Minibinder mutants against a Collinsella DUF559 domain-containing protein

Target sequence: METAFVMMLVMPKREGGLGIRGLEMDYRIEVNARARHLTARSCFYCDVYLPRIHLDIEYHGFFHDDEMRAVEDDERERALRAMGHGVMAIRRWGFFNRAVFGRFMLCIRRKMGISPAALPDEFELRQEELRRFVLRRMA

Starting binder: RQREIFEELEREVARVLRRYREAQEASGEGYSLEDLFELVFEAIERVLRRAAREAREARRREQ

In silico complex, binder last:
Amino acid sequence: METAFVMMLVMPKREGGLGIRGLEMDYRIEVNARARHLTARSCFYCDVYLPRIHLDIEYHGFFHDDEMRAVEDDERERALRAMGHGVMAIRRWGFFNRAVFGRFMLCIRRKMGISPAALPDEFELRQEELRRFVLRRMA
Amino acid sequence: RQREIFEELEREVARVLRRYREAQEASGEGYSLEDLFELVFEAIERVLRRAAREAREARRREQ
């Protein structure tokens, strides 16, 4: 699952990705005084993190939507945001919904400052082809 | 460590992309876009799986 997500971010725009560089994997964020009252944890690990815009990007799978995980996810998000980190999450079904996926990718693109003018011809077609490919690997 | 993981990922992806584009330029013949996607996906997955194993081992040793 993480592979599909990383691929959408790092593939060149010519092939439908966002062409992102400087992505961090397994990025450790220590809990500081701003968030100490929000969590018992000493740190968080971000599977996918964009340090230039201080953004944690999360993928939530099928079997991780129970009530306890929802509470833990909410606590994590509040703690990370209290420390100045953005958090964006997409679920598996978001990959299957073209409009939801498109808005998610647009939001990242805007946060990264990628102008529509910097997008190659047929970018949306290429991105849909890439999305369909990664969906086949997620099945 | 984090930079090393991403640098390796970038190198592997760049290598696959370079070969694809060279094949396209040399003869107009190359593997399909689907084949390119498959090779890149496999390269990323390989790097991420190794990195995840190393991260778990590092966390266990710190406990």

The structures and binding effects described here may be plausible, but all are computed and none is measured.

1. What happens to predicted affinity when I5T/A52K is introduced into the starting binder, our first template? It holds about steady. On the binder's first helix, Thr5 only grazes target Met25, as Ile5 does. On the second, Lys52 forms a salt bridge with target Glu2 where Ala52 has no stable contact. The added charge pair brings no clear net benefit, and the template stays.

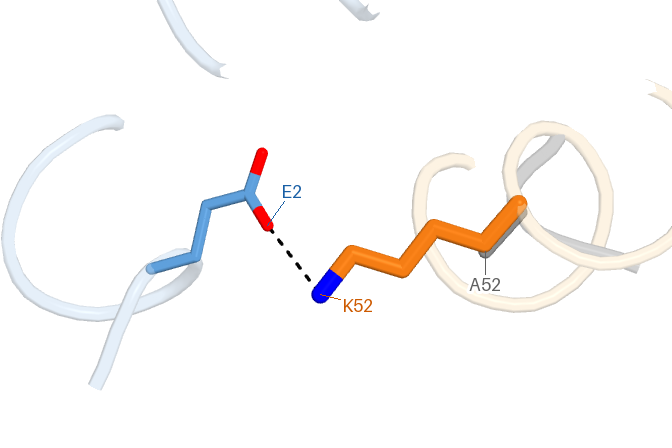
The A52K swap beside target Glu2, with the old side chain gray, the new one orange and target residues blue, as in all the close-ups. Only one of the repeated predictions is pictured each time, with dashes for its possible hydrogen bonds; the text counts only contacts that most of the models share.

2. If we swap in L17Y/I44L, is the binder predicted to hold on any differently? Yes, it loses much of its hold. Tyr17 keeps Leu17's contact with target Pro12 and hydrogen-bonds to target Glu15, but binder Arg21 loses its salt bridge to that glutamate. Leu44 shifts from Ile44's target partners, Thr3, Val6 and Met7, to Met7 and Val10. Either change could be costly.

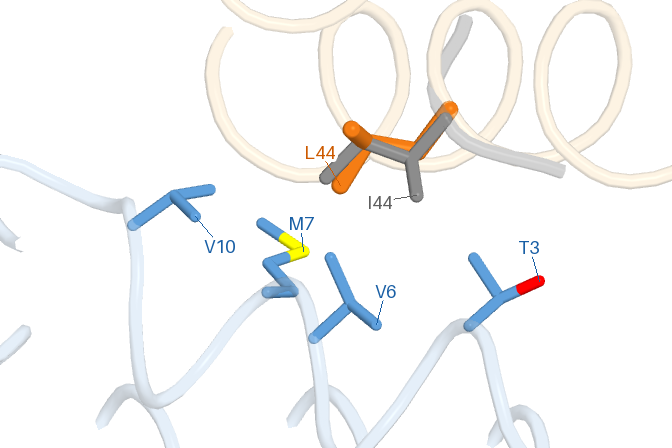
I44L with target Thr3, Val6, Met7 and Val10.

3. Would a binder carrying L17Y/R21Y be expected to grip more firmly? No, less firmly. Tyr17 lies against target Met11, Pro12 and Glu15, hydrogen-bonding to the last. Tyr21 replaces Arg21's like-charge encounter with target Arg14 with packing and a hydrogen bond, but cannot form the Glu15 salt bridge. That loss, shared with the previous mutant, may outweigh the new contacts.

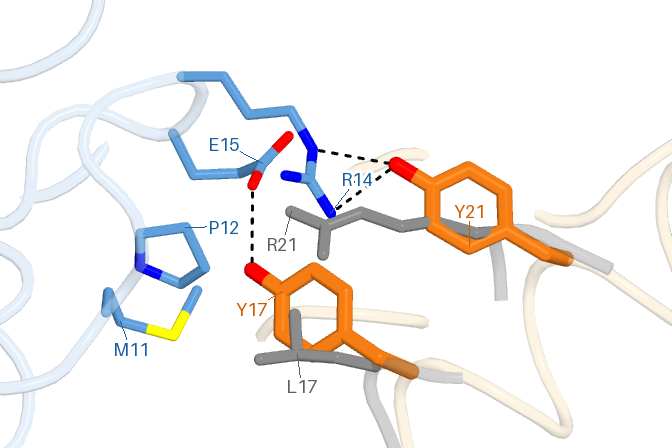
L17Y/R21Y with target Met11, Pro12, Arg14 and Glu15.

4. Does the Q2V/L48P mutant gain or lose predicted affinity relative to the template? It loses heavily, and no reliable bound structure emerges. In the template, Gln2 hydrogen-bonds to the backbone of target Asp26 and rests on Tyr27, while Leu48 contacts target Glu2 and Met25. Valine's side chain cannot make that bond, and proline probably disrupts the second helix, though neither swap is tested alone.

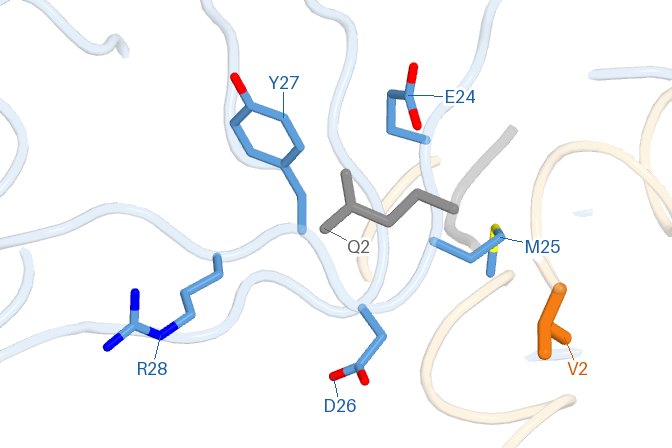
Q2V laid onto the earlier design's pose, near target Met25, Asp26 and Tyr27.

5. How does predicted affinity respond to R21E/R59K? It falls. Glu21 pairs with target Arg14, relieving the like-charge encounter but giving up the bridge to Glu15. Lys59 still leans on target Tyr45, yet lacks Arg59's salt bridge to Asp26. The new charge pair apparently fails to make up for those lost.

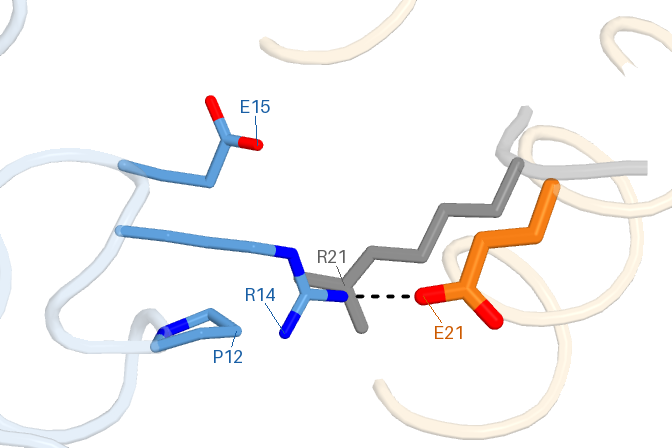
R21E with target Pro12, Arg14 and Glu15.

6. With R3M/L17F/F37M swapped in, does the modelled hold change? Yes, it weakens greatly, and the complex cannot be placed with confidence. In the template, Arg3 only brushes target Glu24 and Leu17 touches Pro12, whereas Phe37 nestles among target Met7, Met11, Glu15, Leu130 and Phe133. Losing that ring from a largely hydrophobic patch is a plausible cause, as is the added bulk at 17.

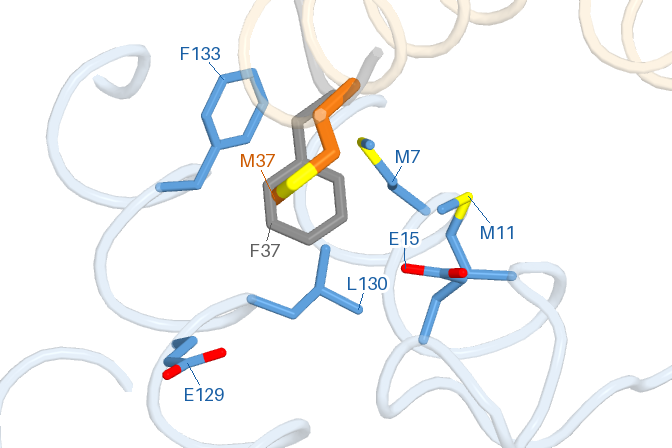
F37M with target Met7, Met11, Leu130 and Phe133.

7. Would F37A/E38L give a firmer predicted grip? No, a far weaker one. Of Phe37's target partners, little Ala37 reaches only Phe133. Leu38 also touches Phe133 but forfeits Glu38's salt bridge to target Arg137. Binder Tyr31 and Leu33 pick up target Glu15, which seems poor compensation for a vacated hydrophobic patch and a lost charge pair.

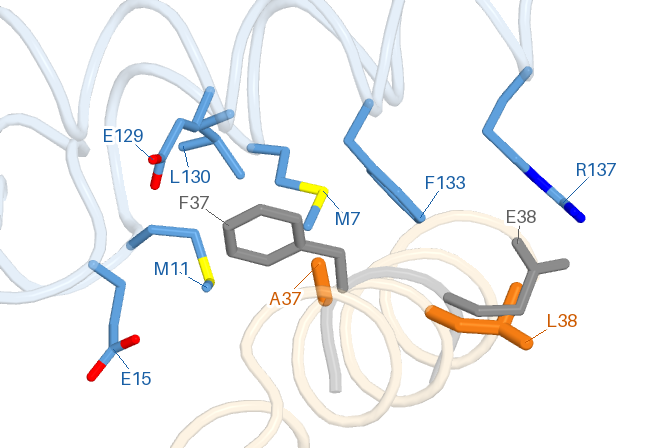
F37A/E38L with target Met7, Met11, Leu130, Phe133 and Arg137.

8. Is the V16I/E42D mutant expected to gain or lose affinity? It gains, and becomes the template. Neither valine nor isoleucine at 16 makes lasting contact with the target. On the second helix, Glu42 hardly reaches target Arg137, while Asp42 forms a salt bridge with it. The shorter acid probably positions its charge better, although a contribution from Ile16 cannot be excluded.

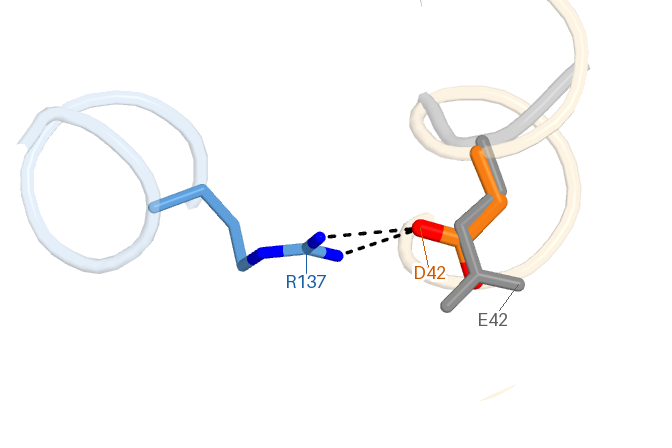
E42D beside target Arg137.

9. What does L36Y/E38D do to predicted affinity? Affinity drops. Leu36 skims target Glu15, and Tyr36 finds no steady partner. Asp38 keeps both Glu38's packing on target Phe133 and its bridge to Arg137, and binder Glu62 even gains a bridge to target Arg28. The contacts leave this decline unexplained.

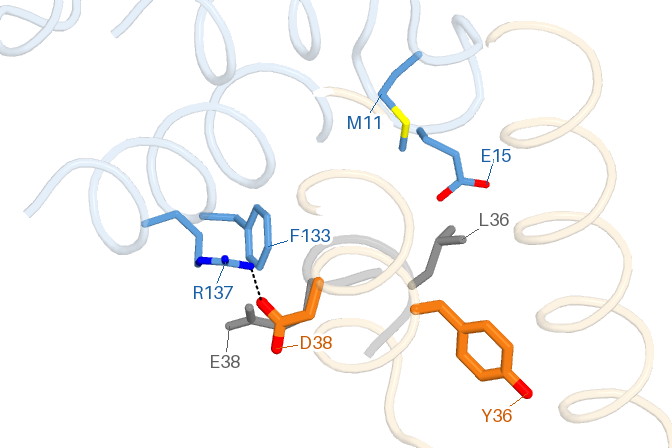
L36Y/E38D with target Met11, Glu15, Phe133 and Arg137.

10. If we swap in R21A/I44T, does the computed hold differ? Yes, it loosens. Ala21 has no stable target contact, so the Glu15 bridge disappears along with the repulsion from Arg14. Thr44 still meets target Thr3 and Val6 but loses Met7. Threonine branches like isoleucine, yet is smaller and more polar, which may suit this greasy surface less well.

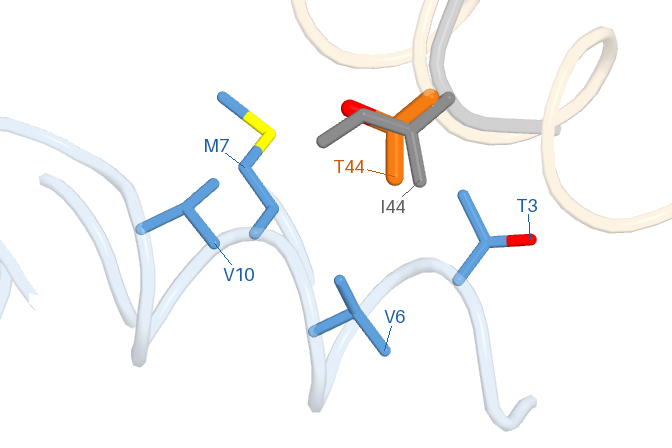
I44T with target Thr3, Val6, Met7 and Val10.

11. Would the binder be predicted to hold more firmly with F6W/F37Y? No, about as firmly as before, so the template stays. Trp6 keeps Phe6's contacts with target Arg21, Gly22 and Leu23, trading Met25 for Val10. Tyr37 preserves the packing on target Met7, Met11, Leu130 and Phe133 and hydrogen-bonds to the backbone of Glu15. Keeping an aromatic ring at 37 appears to keep that patch satisfied.

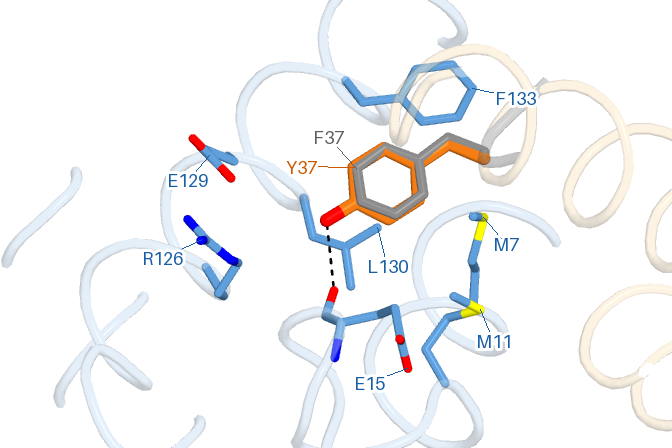
F37Y with target Met7, Met11, Glu15, Leu130 and Phe133.

12. Does F6S/E10D gain or lose modelled affinity compared with the template? It gains, and both swaps carry forward. Ser6 gives up Phe6's packing along target Arg21, Gly22, Leu23 and Met25 for a hydrogen bond to the backbone of Leu23. Asp10, like Glu10, rests on target Arg21 and bonds to the Gly22 backbone. Binder Ala52 also gains a backbone hydrogen bond to target Asp26. Smaller polar side chains may let the binder settle better against this loop and strand.

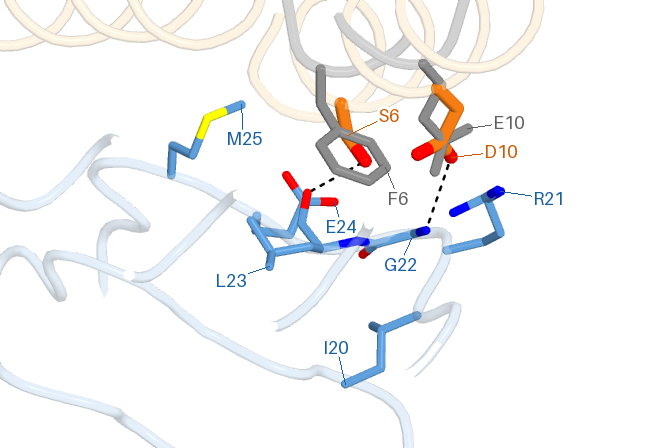
F6S/E10D with target Arg21, Gly22, Leu23 and Met25.

13. What happens to predicted affinity when E34R/L36Y/A58E is introduced? It falls. Glu34 packs against target Phe133 and pairs with Arg136, whereas Arg34 loses the bridge and scarcely touches the ring. Tyr36 makes fuller contact than Leu36 with target Met11 and Glu15, and Glu58 bridges to target Arg28 where Ala58 just grazes Tyr45. Reversing the charge beside Arg136 is a likely liability, though the earlier Tyr36 mutant also declines.

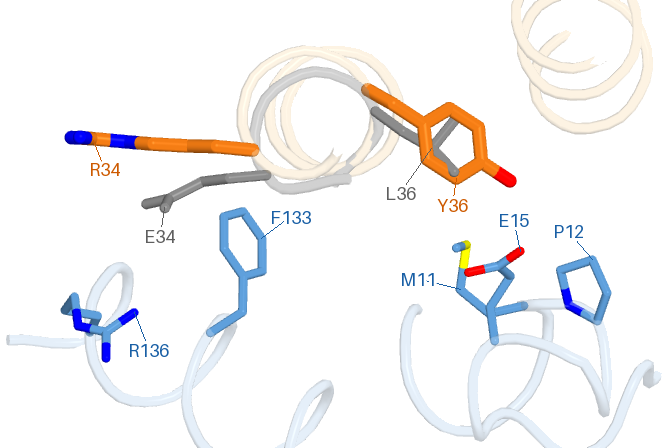
E34R/L36Y with target Met11, Glu15, Phe133 and Arg136.

14. With Q2R/S32T in place, is the binder expected to hold on any differently? Not really, and the template is unchanged. Arg2 retains Gln2's hydrogen bond to the backbone of target Asp26 but drops the packing on Tyr27, suggesting that this packing is dispensable. Position 32, in the binder's connecting loop, makes no steady target contact as serine or threonine.

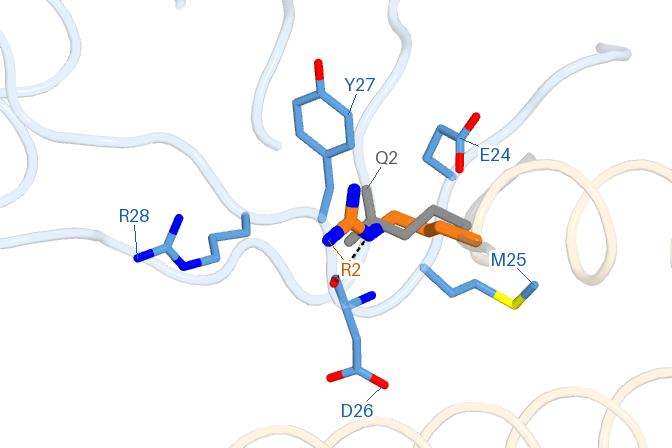
Q2R with target Met25, Asp26 and Tyr27.

15. Would F41Y/I44F/E62A make the modelled grip firmer? No, it slackens. Tyr41 keeps Phe41's target partners, Thr3, Ala4, Met7, Phe133 and Arg137. Bulky Phe44 stays on target Val6 and Met7 but exchanges Thr3 for Val10, echoing the shift seen with Leu44. Ala62 abandons Glu62's bridge to target Arg28. Altered fit at 44 and the missing bridge are both plausible causes.

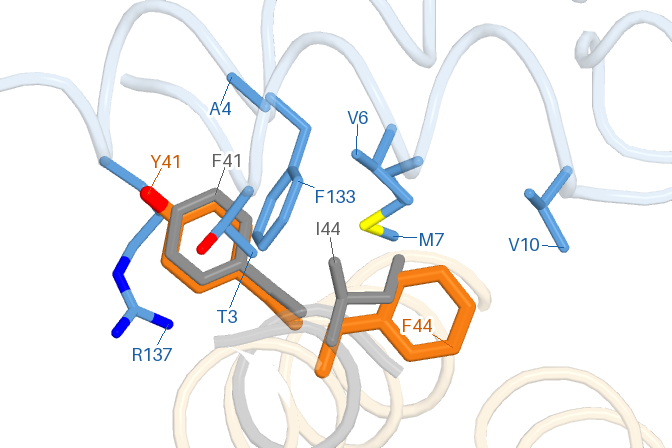
F41Y/I44F with target Thr3, Val6, Met7, Val10, Phe133 and Arg137.

16. Does the I44T/E45L/R59K mutant gain or lose predicted affinity? It loses a great deal. Thr44 again lets go of target Met7, and binder Phe41 slips off target Ala4. Leu45, like Glu45, barely reaches target Thr3, and it loses a faint contact with Arg137. Lys59 rests on target Tyr45 as Arg59 does. Poorer packing around 44 fits the earlier mutants, though it may not explain so large a drop.

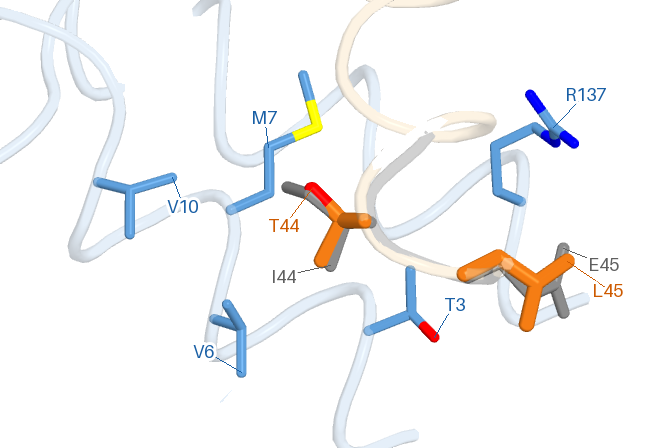
I44T/E45L with target Thr3, Val6, Met7 and Arg137.

17. Where does predicted affinity go with L17T/V47L/L48V? It rises, and this mutant becomes the template. Thr17 keeps the contact with target Pro12. Leu47 touches target Met25 less than Val47 does, while Val48 retains Glu2 and Met25 but releases Thr3, which binder Glu45 picks up. Binder Leu9 moves from target Met25 to Leu23, and Leu36 settles on Glu15. A subtly better fit is possible, but the contacts single out no swap.

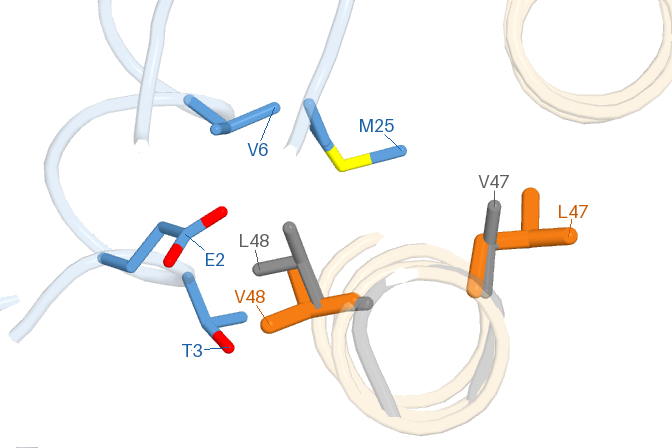
V47L/L48V with target Glu2, Thr3, Val6 and Met25.

The best design overall carries F6S/E10D/V16I/L17T/E42D/V47L/L48V. It has a confidently modelled interface and is predicted to bind far better than the starting binder.

Final binder: RQREISEELDREVARITRRYREAQEASGEGYSLEDLFELVFDAIERLVRRAAREAREARRREQ

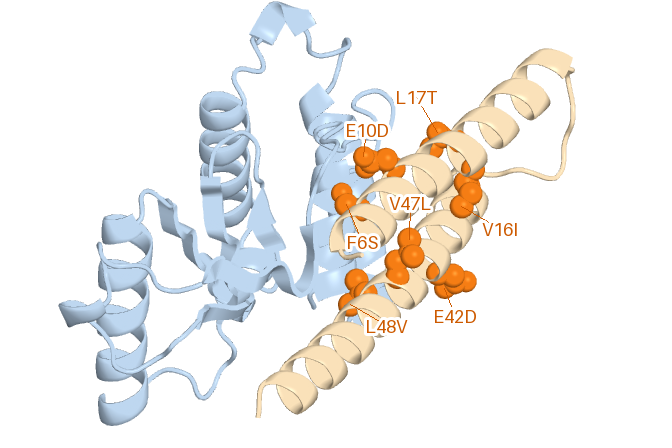
The final complex, with the target pale blue, the binder pale orange and side chains that differ from the start as orange spheres.

What does this target want from a binder? Since the swaps come in groups, the case for any one position is an inference. The predictions favor a hydrophobic core on the binder's second helix: an aromatic ring at 37, with Val40, Phe41 and Ile44, covering target Thr3, Val6, Met7, Met11, Leu130 and Phe133. Beside it, they favor the acids Glu34, Glu38 and Asp42 facing target Arg136 and Arg137. Farther along, Val48 suits target Glu2 and Met25, Arg59 rests on Tyr45, and Glu62 pairs with Arg28.

On the first helix, the predictions favor small polar residues at 6 and 10 bonding to the backbone of target Leu23 and Gly22, and a hydrogen-bond donor at 2 for the backbone of Asp26. They also favor a modest side chain at 17 against target Pro12, and Arg21 paired with target Glu15 despite the nearby Arg14.

The changes to avoid, all found in mutants with weaker predicted binding, are aromatics at 17 or 36, loss of the ring at 37, proline within the second helix, and replacement of Arg21, Glu34, Glu38, Ile44 or Arg59. An extra contact or salt bridge does not guarantee a predicted gain.